A nanobody at this site on the nickel-type superoxide dismutase maturation protease from Cyanophyceae faces a mixed surface. Strands and loops present greasy side chains, polar backbone groups and a few charges, and the binder has to cover the first without stranding the rest away from water. All structures here are modelled, and every effect on binding is a computed judgment of the predicted interface, not a measurement.

Target sequence: MVLWLLRQRRRFRVVGASMLPLLEPGVEVLIDPSAYRQQRPQPGDLVVADHPRQPGLLLIKWVVYVDADGCFLQGLNAMESTDSRKFGLVPWAGLVGQVVCRLP

Starting nanobody: QVQLQESGGGLVQAGGSLRLSCVASGRVDSDYPFVWFRQAPGKERKFVAAIIFGSTGYAESVKGRFTISRDNAKNTVHLQMNSLKPEDTAVYYCHSKNVLTGESYWGKGTQVTVSS

Co-folded model of the target and the binder:
């Protein structure tokens, strides 16, 4: 557990209000970029992903469902979230990693 | 250890309503997502609805007819199913996941049968 948490982790700073009340803007999360190399995400996972239509724009959202082509992602704060409700599924290649925990 | 138990299934005529409940025992933080799946005979489990921190999502086939809600004080998640159709016939499973460890928990399922 500890070695796994320390080895392949990446920090990601939350920008914007799309994940309120879970994640405030400016907090950091720790992500596992290898989480989905051998398995697909499940509904309920928190993930960081590339925006499917704006390369380089990173999103942090939760997985609502998955299908053969990718994930349907939503933010927790519908008023402030642009997500799969507007741009559709995020392809498997667009997944950056799974959120493991938030940092203080 | 978390255990999930579904209830509220049964036989109902098309157009009717049912309310499913999923009670979690053991320690379940408000961070835990709850997901309803359903499985018709001979088919794969399919996503129905999910809730985390009050954010909800629905499969297209149930949107507008089903409502997921959560009572944190009672560690219970409900699925209100209105305007039921025969194609909603399935075993309905409750699922939860610890977002910090990835550990999954499944209920044993409750049968919903919608007659035409």
């Amino acid at each position: 557990m500890v070695l796994w948490l320390l080895r392949q982790r990446r920090r990601f700073r939350v920008v914007g209000a799309s994940m309120l009340p879970l994640l405030e803007p400016g907090v950091e999360v720790l992500i596992d970029p290898s989480a989905y190399r051998q398995q697909r995400p499940q509904p309920g996972d928190l993930v960081v992903a590339d925006h499917p239509r704006q390369p380089g724009l990173l999103l942090i959202k939760w997985v609502v469902y998955v299908d053969a082509d990718g994930c349907f992602l939503q933010g927790l704060n519908a008023m402030e979230s642009t997500d799969s409700r507007k741009f559709g599924l995020v392809p498997w290649a667009g997944l950056v990693g799974q959120v493991v925990c938030r940092l203080p | 250890q978390v255990q999930l138990q579904e209830s509220g299934g049964g036989l109902v005529q098309a157009g009717g309503s049912l309310r499913l409940s999923c009670v979690a025992s053991g320690r379940v933080d408000s961070d835990y997502p709850f997901v309803w799946f359903r499985q018709a005979p001979g088919k794969e489990r399919k996503f129905v609805a999910a809730i985390i921190f009050g954010s909800t999502g629905y499969a297209e086939s149930v949107k507008g007819r089903f409502t997921i809600s959560r009572d944190n004080a009672k560690n219970t998640v409900h699925l209100q199913m209105n305007s039921l159709k025969p194609e909603d016939t399935a075993v309905y499973y409750c699922h939860s996941k610890n977002v910090l460890t990835g550990e999954s928990y499944w209920g044993k399922g409750t049968q919903v049968t919608v007659s035409s």

Numbering runs sequentially along each chain and follows no antibody scheme. Each variant is built on and compared with the parent, the best design so far.

## Lys97

The first variant changes lysine 97 to glutamine in the binder's CDR3, where the lysine forms a salt bridge with target Asp45. The substitution is predicted to be harmful, and the starting design remains the parent. No reliable pose emerges. Glutamine can hydrogen bond but has no charge, so losing the ion pair is the likely cost.

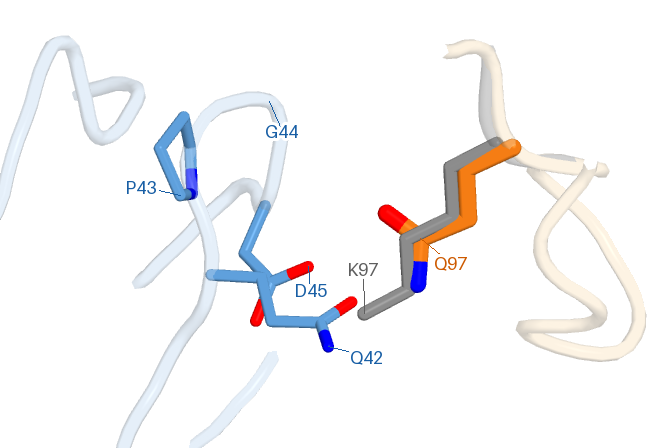
Lysine 97 to glutamine, overlaid on the parent's pose near target Pro43, Gly44 and Asp45, with the old side chain gray, the new one orange and the target blue. The close-ups each come from a single predicted structure, whose polar contacts are dashed; only those that persist from model to model count as bonds in the text.

## Phe53, Gly57 and Val99

Three binder substitutions come together: phenylalanine 53 to methionine and glycine 57 to arginine in CDR2, and valine 99 to aspartate in CDR3. Phe53 rests on target Leu76, Gly57 grazes target Val64, and Val99 brushes the target's Gly44, Val99 and Val100. The variant comes out behind in the prediction and is dropped. Its placement is uncertain. Two new charges beside nonpolar surface may be costly, but no single substitution can be blamed.

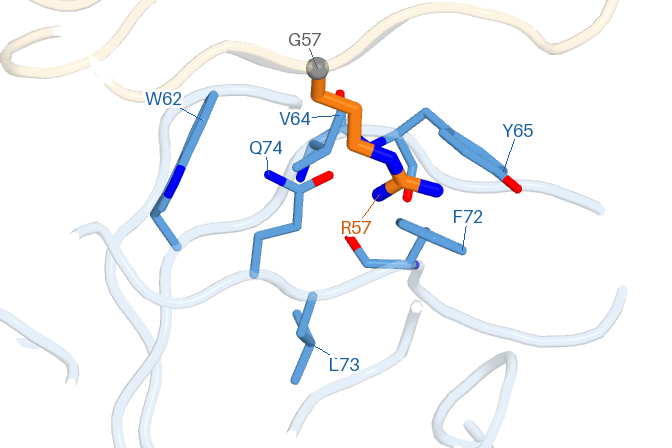
Glycine 57 to arginine, overlaid on the parent's pose near target Trp62, Val64, Tyr65 and Gln74.

## Gly57

Next is glycine 57 to alanine alone, at the binder's faint contact with target Val64. This is predicted to be harmless but no gain, so the parent stays. A methyl group may fit here, though the model settles on no dependable pose to confirm it.

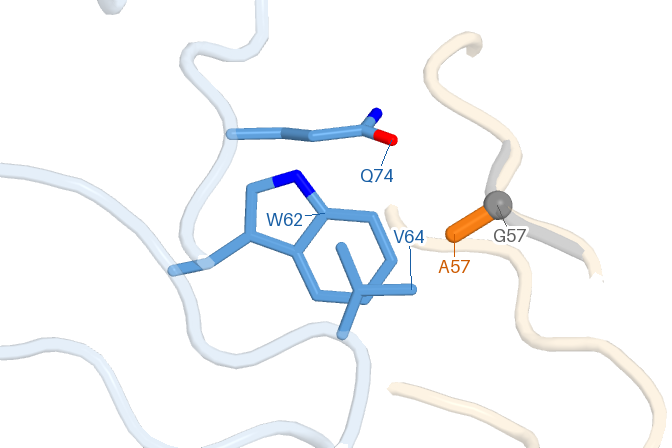
Glycine 57 to alanine, overlaid on the parent's pose near target Trp62, Val64 and Gln74.

## Asp31

In CDR1, aspartate 31 to glutamate lengthens a binder side chain that has no consistent target contact. The variant comes out ahead in the prediction and becomes the parent. Glu31 lies against target Leu22, suggesting that the extra methylene brings the surface within reach while the charge is kept.

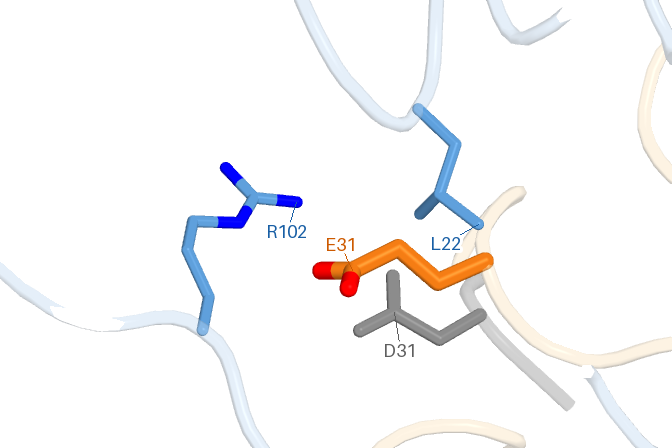
Aspartate 31 to glutamate, with target Leu22 and Arg102.

## Phe53

The binder's CDR2 ring now covers target Pro21, Leu22 and Leu76, and the substitution is phenylalanine 53 to leucine. The prediction leaves the two designs about level, and Phe53 stays. Leucine touches only Pro21, so a smaller hydrophobic group seems sufficient on these loops.

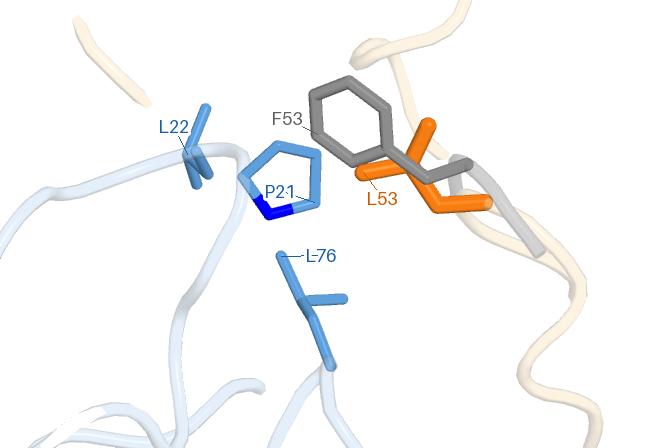
Phenylalanine 53 to leucine, with target Pro21, Leu22 and Leu76.

## Pro33

Proline 33 to valine alters a CDR1 residue that sits against target Gly44. It is predicted to be very helpful, and this variant becomes the parent, carrying Glu31 with it. Val33 keeps the same contact. Elsewhere, binder Lys97 gains a hydrogen bond to the backbone of target Pro43, and binder Val99 settles onto Gly44. Removing proline's backbone constraint may let the neighboring CDR3 seat more closely.

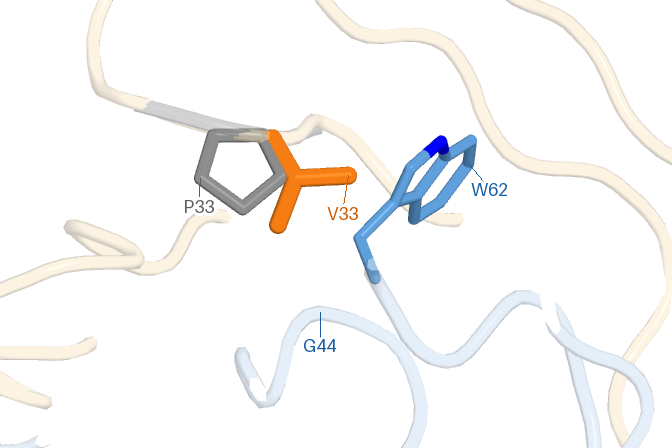
Proline 33 to valine, with target Gly44 and Trp62.

## Leu100

Leucine 100 to glycine removes a CDR3 side chain that leans on target Leu22. The variant falls far behind in the prediction and is discarded. The model cannot place it confidently. Glycine probably both uncovers a hydrophobic patch and loosens the loop.

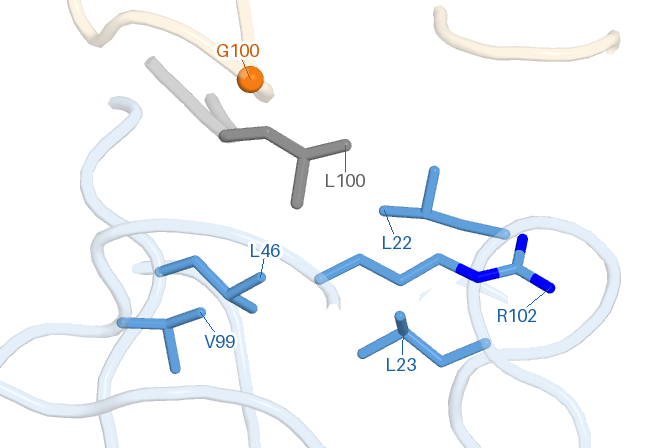
Leucine 100 to glycine, with the target's Leu22, Leu46, Val99 and Arg102.

## Gly57

Glycine 57 to aspartate puts an acid where the binder just skims target Val64 and Gln74. It is predicted to be strongly harmful, so glycine stays. There is no trustworthy pose to inspect. Since alanine made little difference on an earlier parent, the likely trouble is the added bulk or a carboxylate shielded from water without a partner.

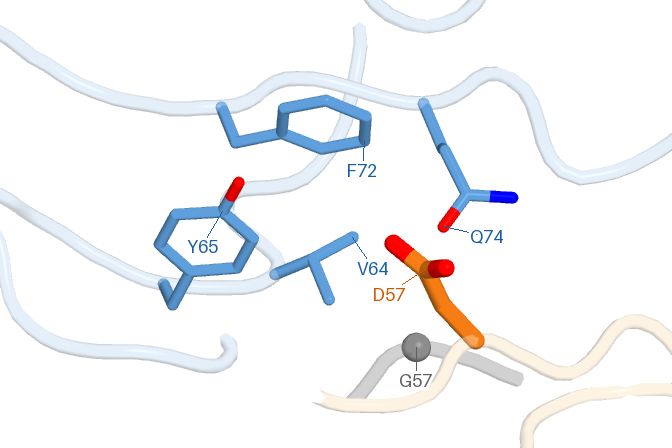
Glycine 57 to aspartate, with target Val64, Tyr65, Phe72 and Gln74.

## Leu100

With leucine 100 to threonine, a short polar side chain replaces the binder's contact with target Leu22. This comes out behind in the prediction, leaving the parent in place. Thr100 only grazes target Val100, and the binder's framework Phe47 loses touch with target Pro43. Together with the glycine result, this suggests that the position needs nonpolar reach.

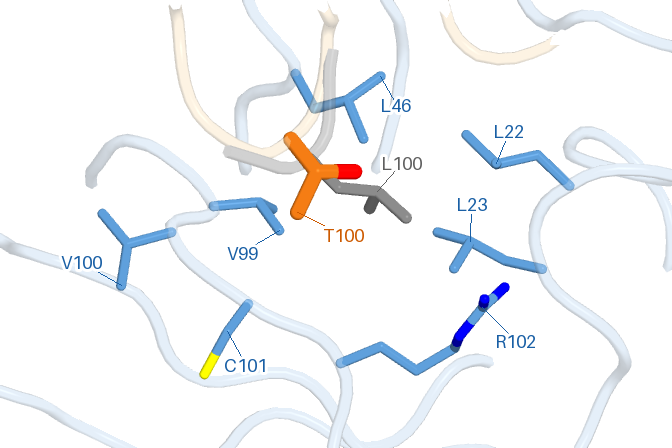
Leucine 100 to threonine, with the target's Leu22, Leu46, Val99 and Val100.

## Phe53

Phenylalanine 53 to leucine returns, now on the parent containing Val33, where the ring still spans target Pro21, Leu22 and Leu76. It is predicted to be harmless, with no advantage, and is not adopted. Leucine holds Pro21 and Leu22 but misses Leu76, so that contact appears dispensable for this residue.

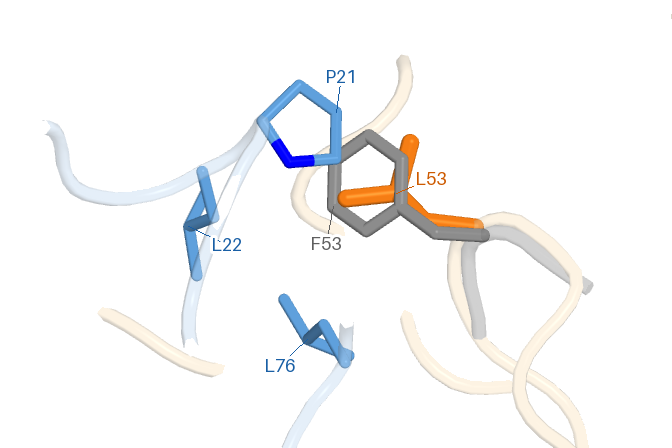
Phenylalanine 53 to leucine in the Val33 parent, with target Pro21, Leu22 and Leu76.

## Val99

The binder's Val99 lies against target Gly44, and this variant changes valine 99 to glutamine. The prediction puts it behind the parent, which is retained. Gln99 hydrogen bonds to the Gly44 backbone, but binder Glu31 loses its contact with target Leu22. The new bond apparently fails to repay the lost packing and the cost of taking an amide out of water.

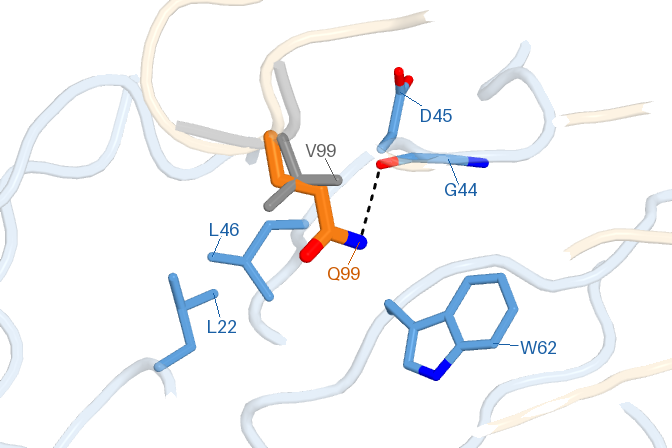
Valine 99 to glutamine, with target Leu22, Gly44, Asp45 and Leu46.

## Phe53

Phenylalanine 53 to lysine exchanges the binder's ring over target Pro21, Leu22 and Leu76 for a flexible, charged chain. It is predicted to be harmful and is set aside. Lysine still touches Pro21 and Leu22, just as leucine did without penalty. The likelier cause is therefore its charge or flexibility, rather than the missing Leu76 contact.

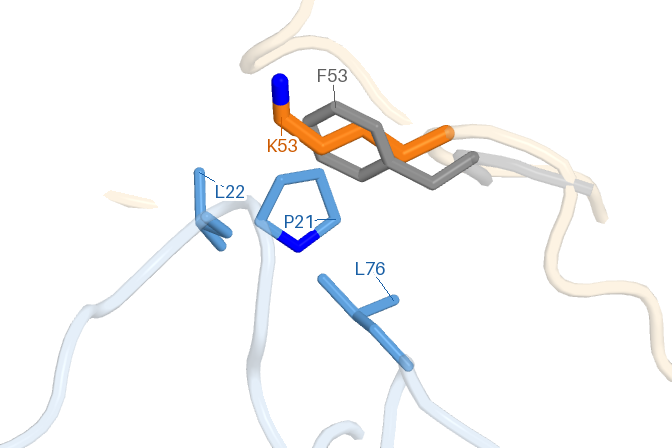
Phenylalanine 53 to lysine, with target Pro21, Leu22 and Leu76.

## Ile51, Phe53 and Leu100

This variant combines isoleucine 51 to serine, phenylalanine 53 to asparagine and leucine 100 to glutamate in the binder. Ile51 in CDR2 scarcely meets target Trp62, Phe53 covers target Pro21, Leu22 and Leu76, and Leu100 also meets Leu22. The set comes out far behind in the prediction and is rejected. No convincing pose forms. Making three hydrophobic residues polar plausibly weakens the packing, though their shares cannot be separated.

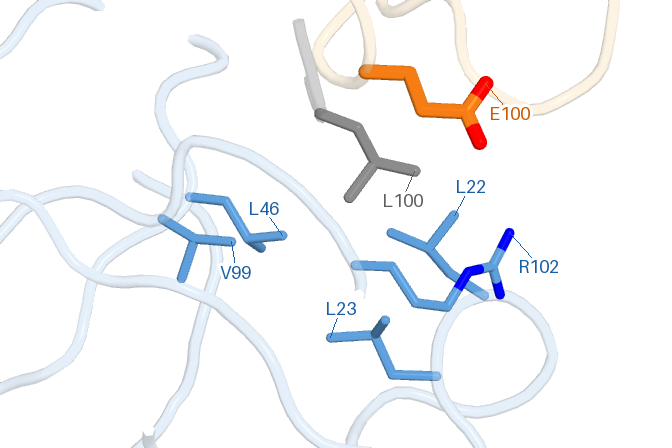
Leucine 100 to glutamate, overlaid on the parent's pose near the target's Leu22, Leu46, Val99 and Arg102.

## Val35

Valine 35 to alanine trims a CDR1 side chain resting on target Pro43. The substitution is predicted to be harmful, and valine is kept. Ala35 makes no stable contact, and binder Lys97 loses its hydrogen bond to the Pro43 backbone. Valine may hold this target loop where the lysine can reach it.

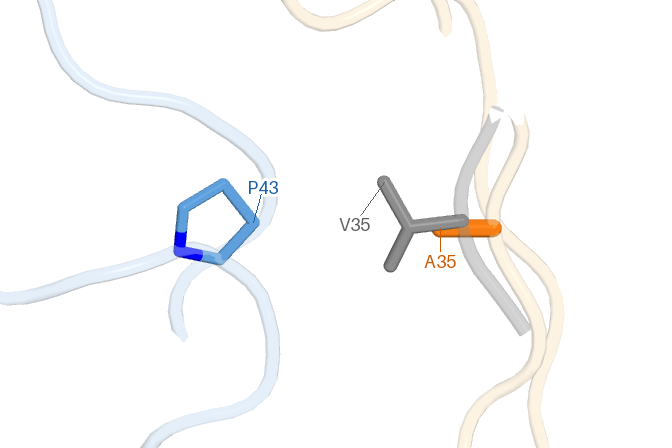
Valine 35 to alanine, with target Pro43.

## Ser55

Serine 55 to tyrosine enlarges a CDR2 residue that hydrogen bonds to target Trp62, Gln74 and the Gly75 backbone while nestling against Trp62 and Leu76. The variant lands far behind in the prediction, and the parent stands. Its binding mode is unresolved. Tyrosine keeps a hydroxyl, but on a ring that probably neither fits this space nor reproduces serine's bonds.

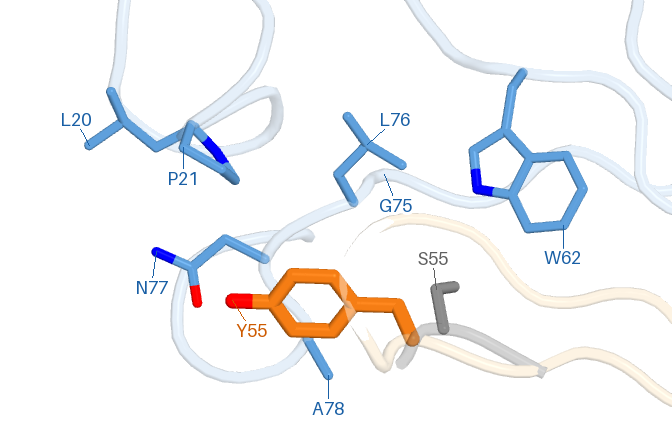
Serine 55 to tyrosine, with target Pro21, Trp62, Gly75 and Leu76.

## Ile52, Phe53 and Leu100

Here the binder takes isoleucine 52 to leucine, phenylalanine 53 to tyrosine and leucine 100 to phenylalanine. In the parent, Ile52 contacts target Trp62 and Leu76, Phe53 contacts Pro21, Leu22 and Leu76, and Leu100 contacts Leu22. The combination is predicted to be helpful, and all three are kept.

Leu52 and Tyr53 retain their predecessors' partners, while Phe100 spreads over the target's Leu22, Leu46, Val99, Val100, Cys101 and Arg102. Binder Glu31 gives up target Leu22, and framework Phe37 gives up target Pro43. The broader coverage by Phe100 is a plausible explanation, but no variant tests it alone.

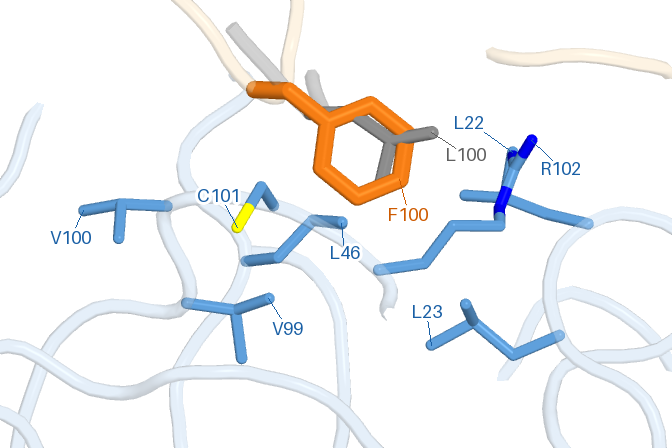
Leucine 100 to phenylalanine, with the target's Leu22, Leu46, Val99, Val100, Cys101 and Arg102.

## The resulting design

The best design overall carries Glu31, Val33, Leu52, Tyr53 and Phe100. It comes out far ahead of the start in the prediction, with a confidently modelled interface.

Final nanobody: QVQLQESGGGLVQAGGSLRLSCVASGRVDSEYVFVWFRQAPGKERKFVAAILYGSTGYAESVKGRFTISRDNAKNTVHLQMNSLKPEDTAVYYCHSKNVFTGESYWGKGTQVTVSS

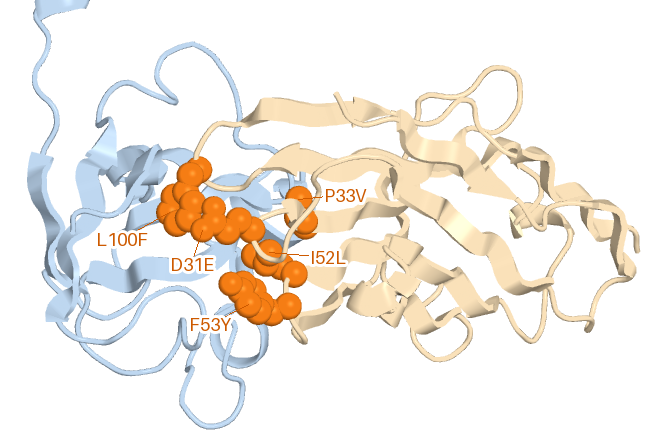
The whole final complex, with the target pale blue, the binder pale orange and the side chains that differ from the start as orange spheres.

## What this target wants

Around target Pro43, Gly44 and Asp45, the predictions favor compact, branched valines at binder positions 33, 35 and 99, with Lys97 supplying a salt bridge and a backbone hydrogen bond. Near target Leu22, they favor a large hydrophobic residue at binder position 100 and an aromatic ring or leucine at 53. Binder Glu31 is preferred over aspartate and, in the final model, pairs with target Arg102.

Along target Trp62, Gln74 and Leu76, the favored binder has an aliphatic residue at 52, a small hydrogen-bonding Ser55 and a backbone bond from Thr56. Glycine or perhaps alanine suits position 57, and framework Phe47 covers target Val64 and Tyr65.

The predictions argue against neutralizing binder Lys97, keeping proline at 33, shrinking 35 or 100, and placing an amide at 99, a bulky ring at 55, lysine at 53 or an acid at 57.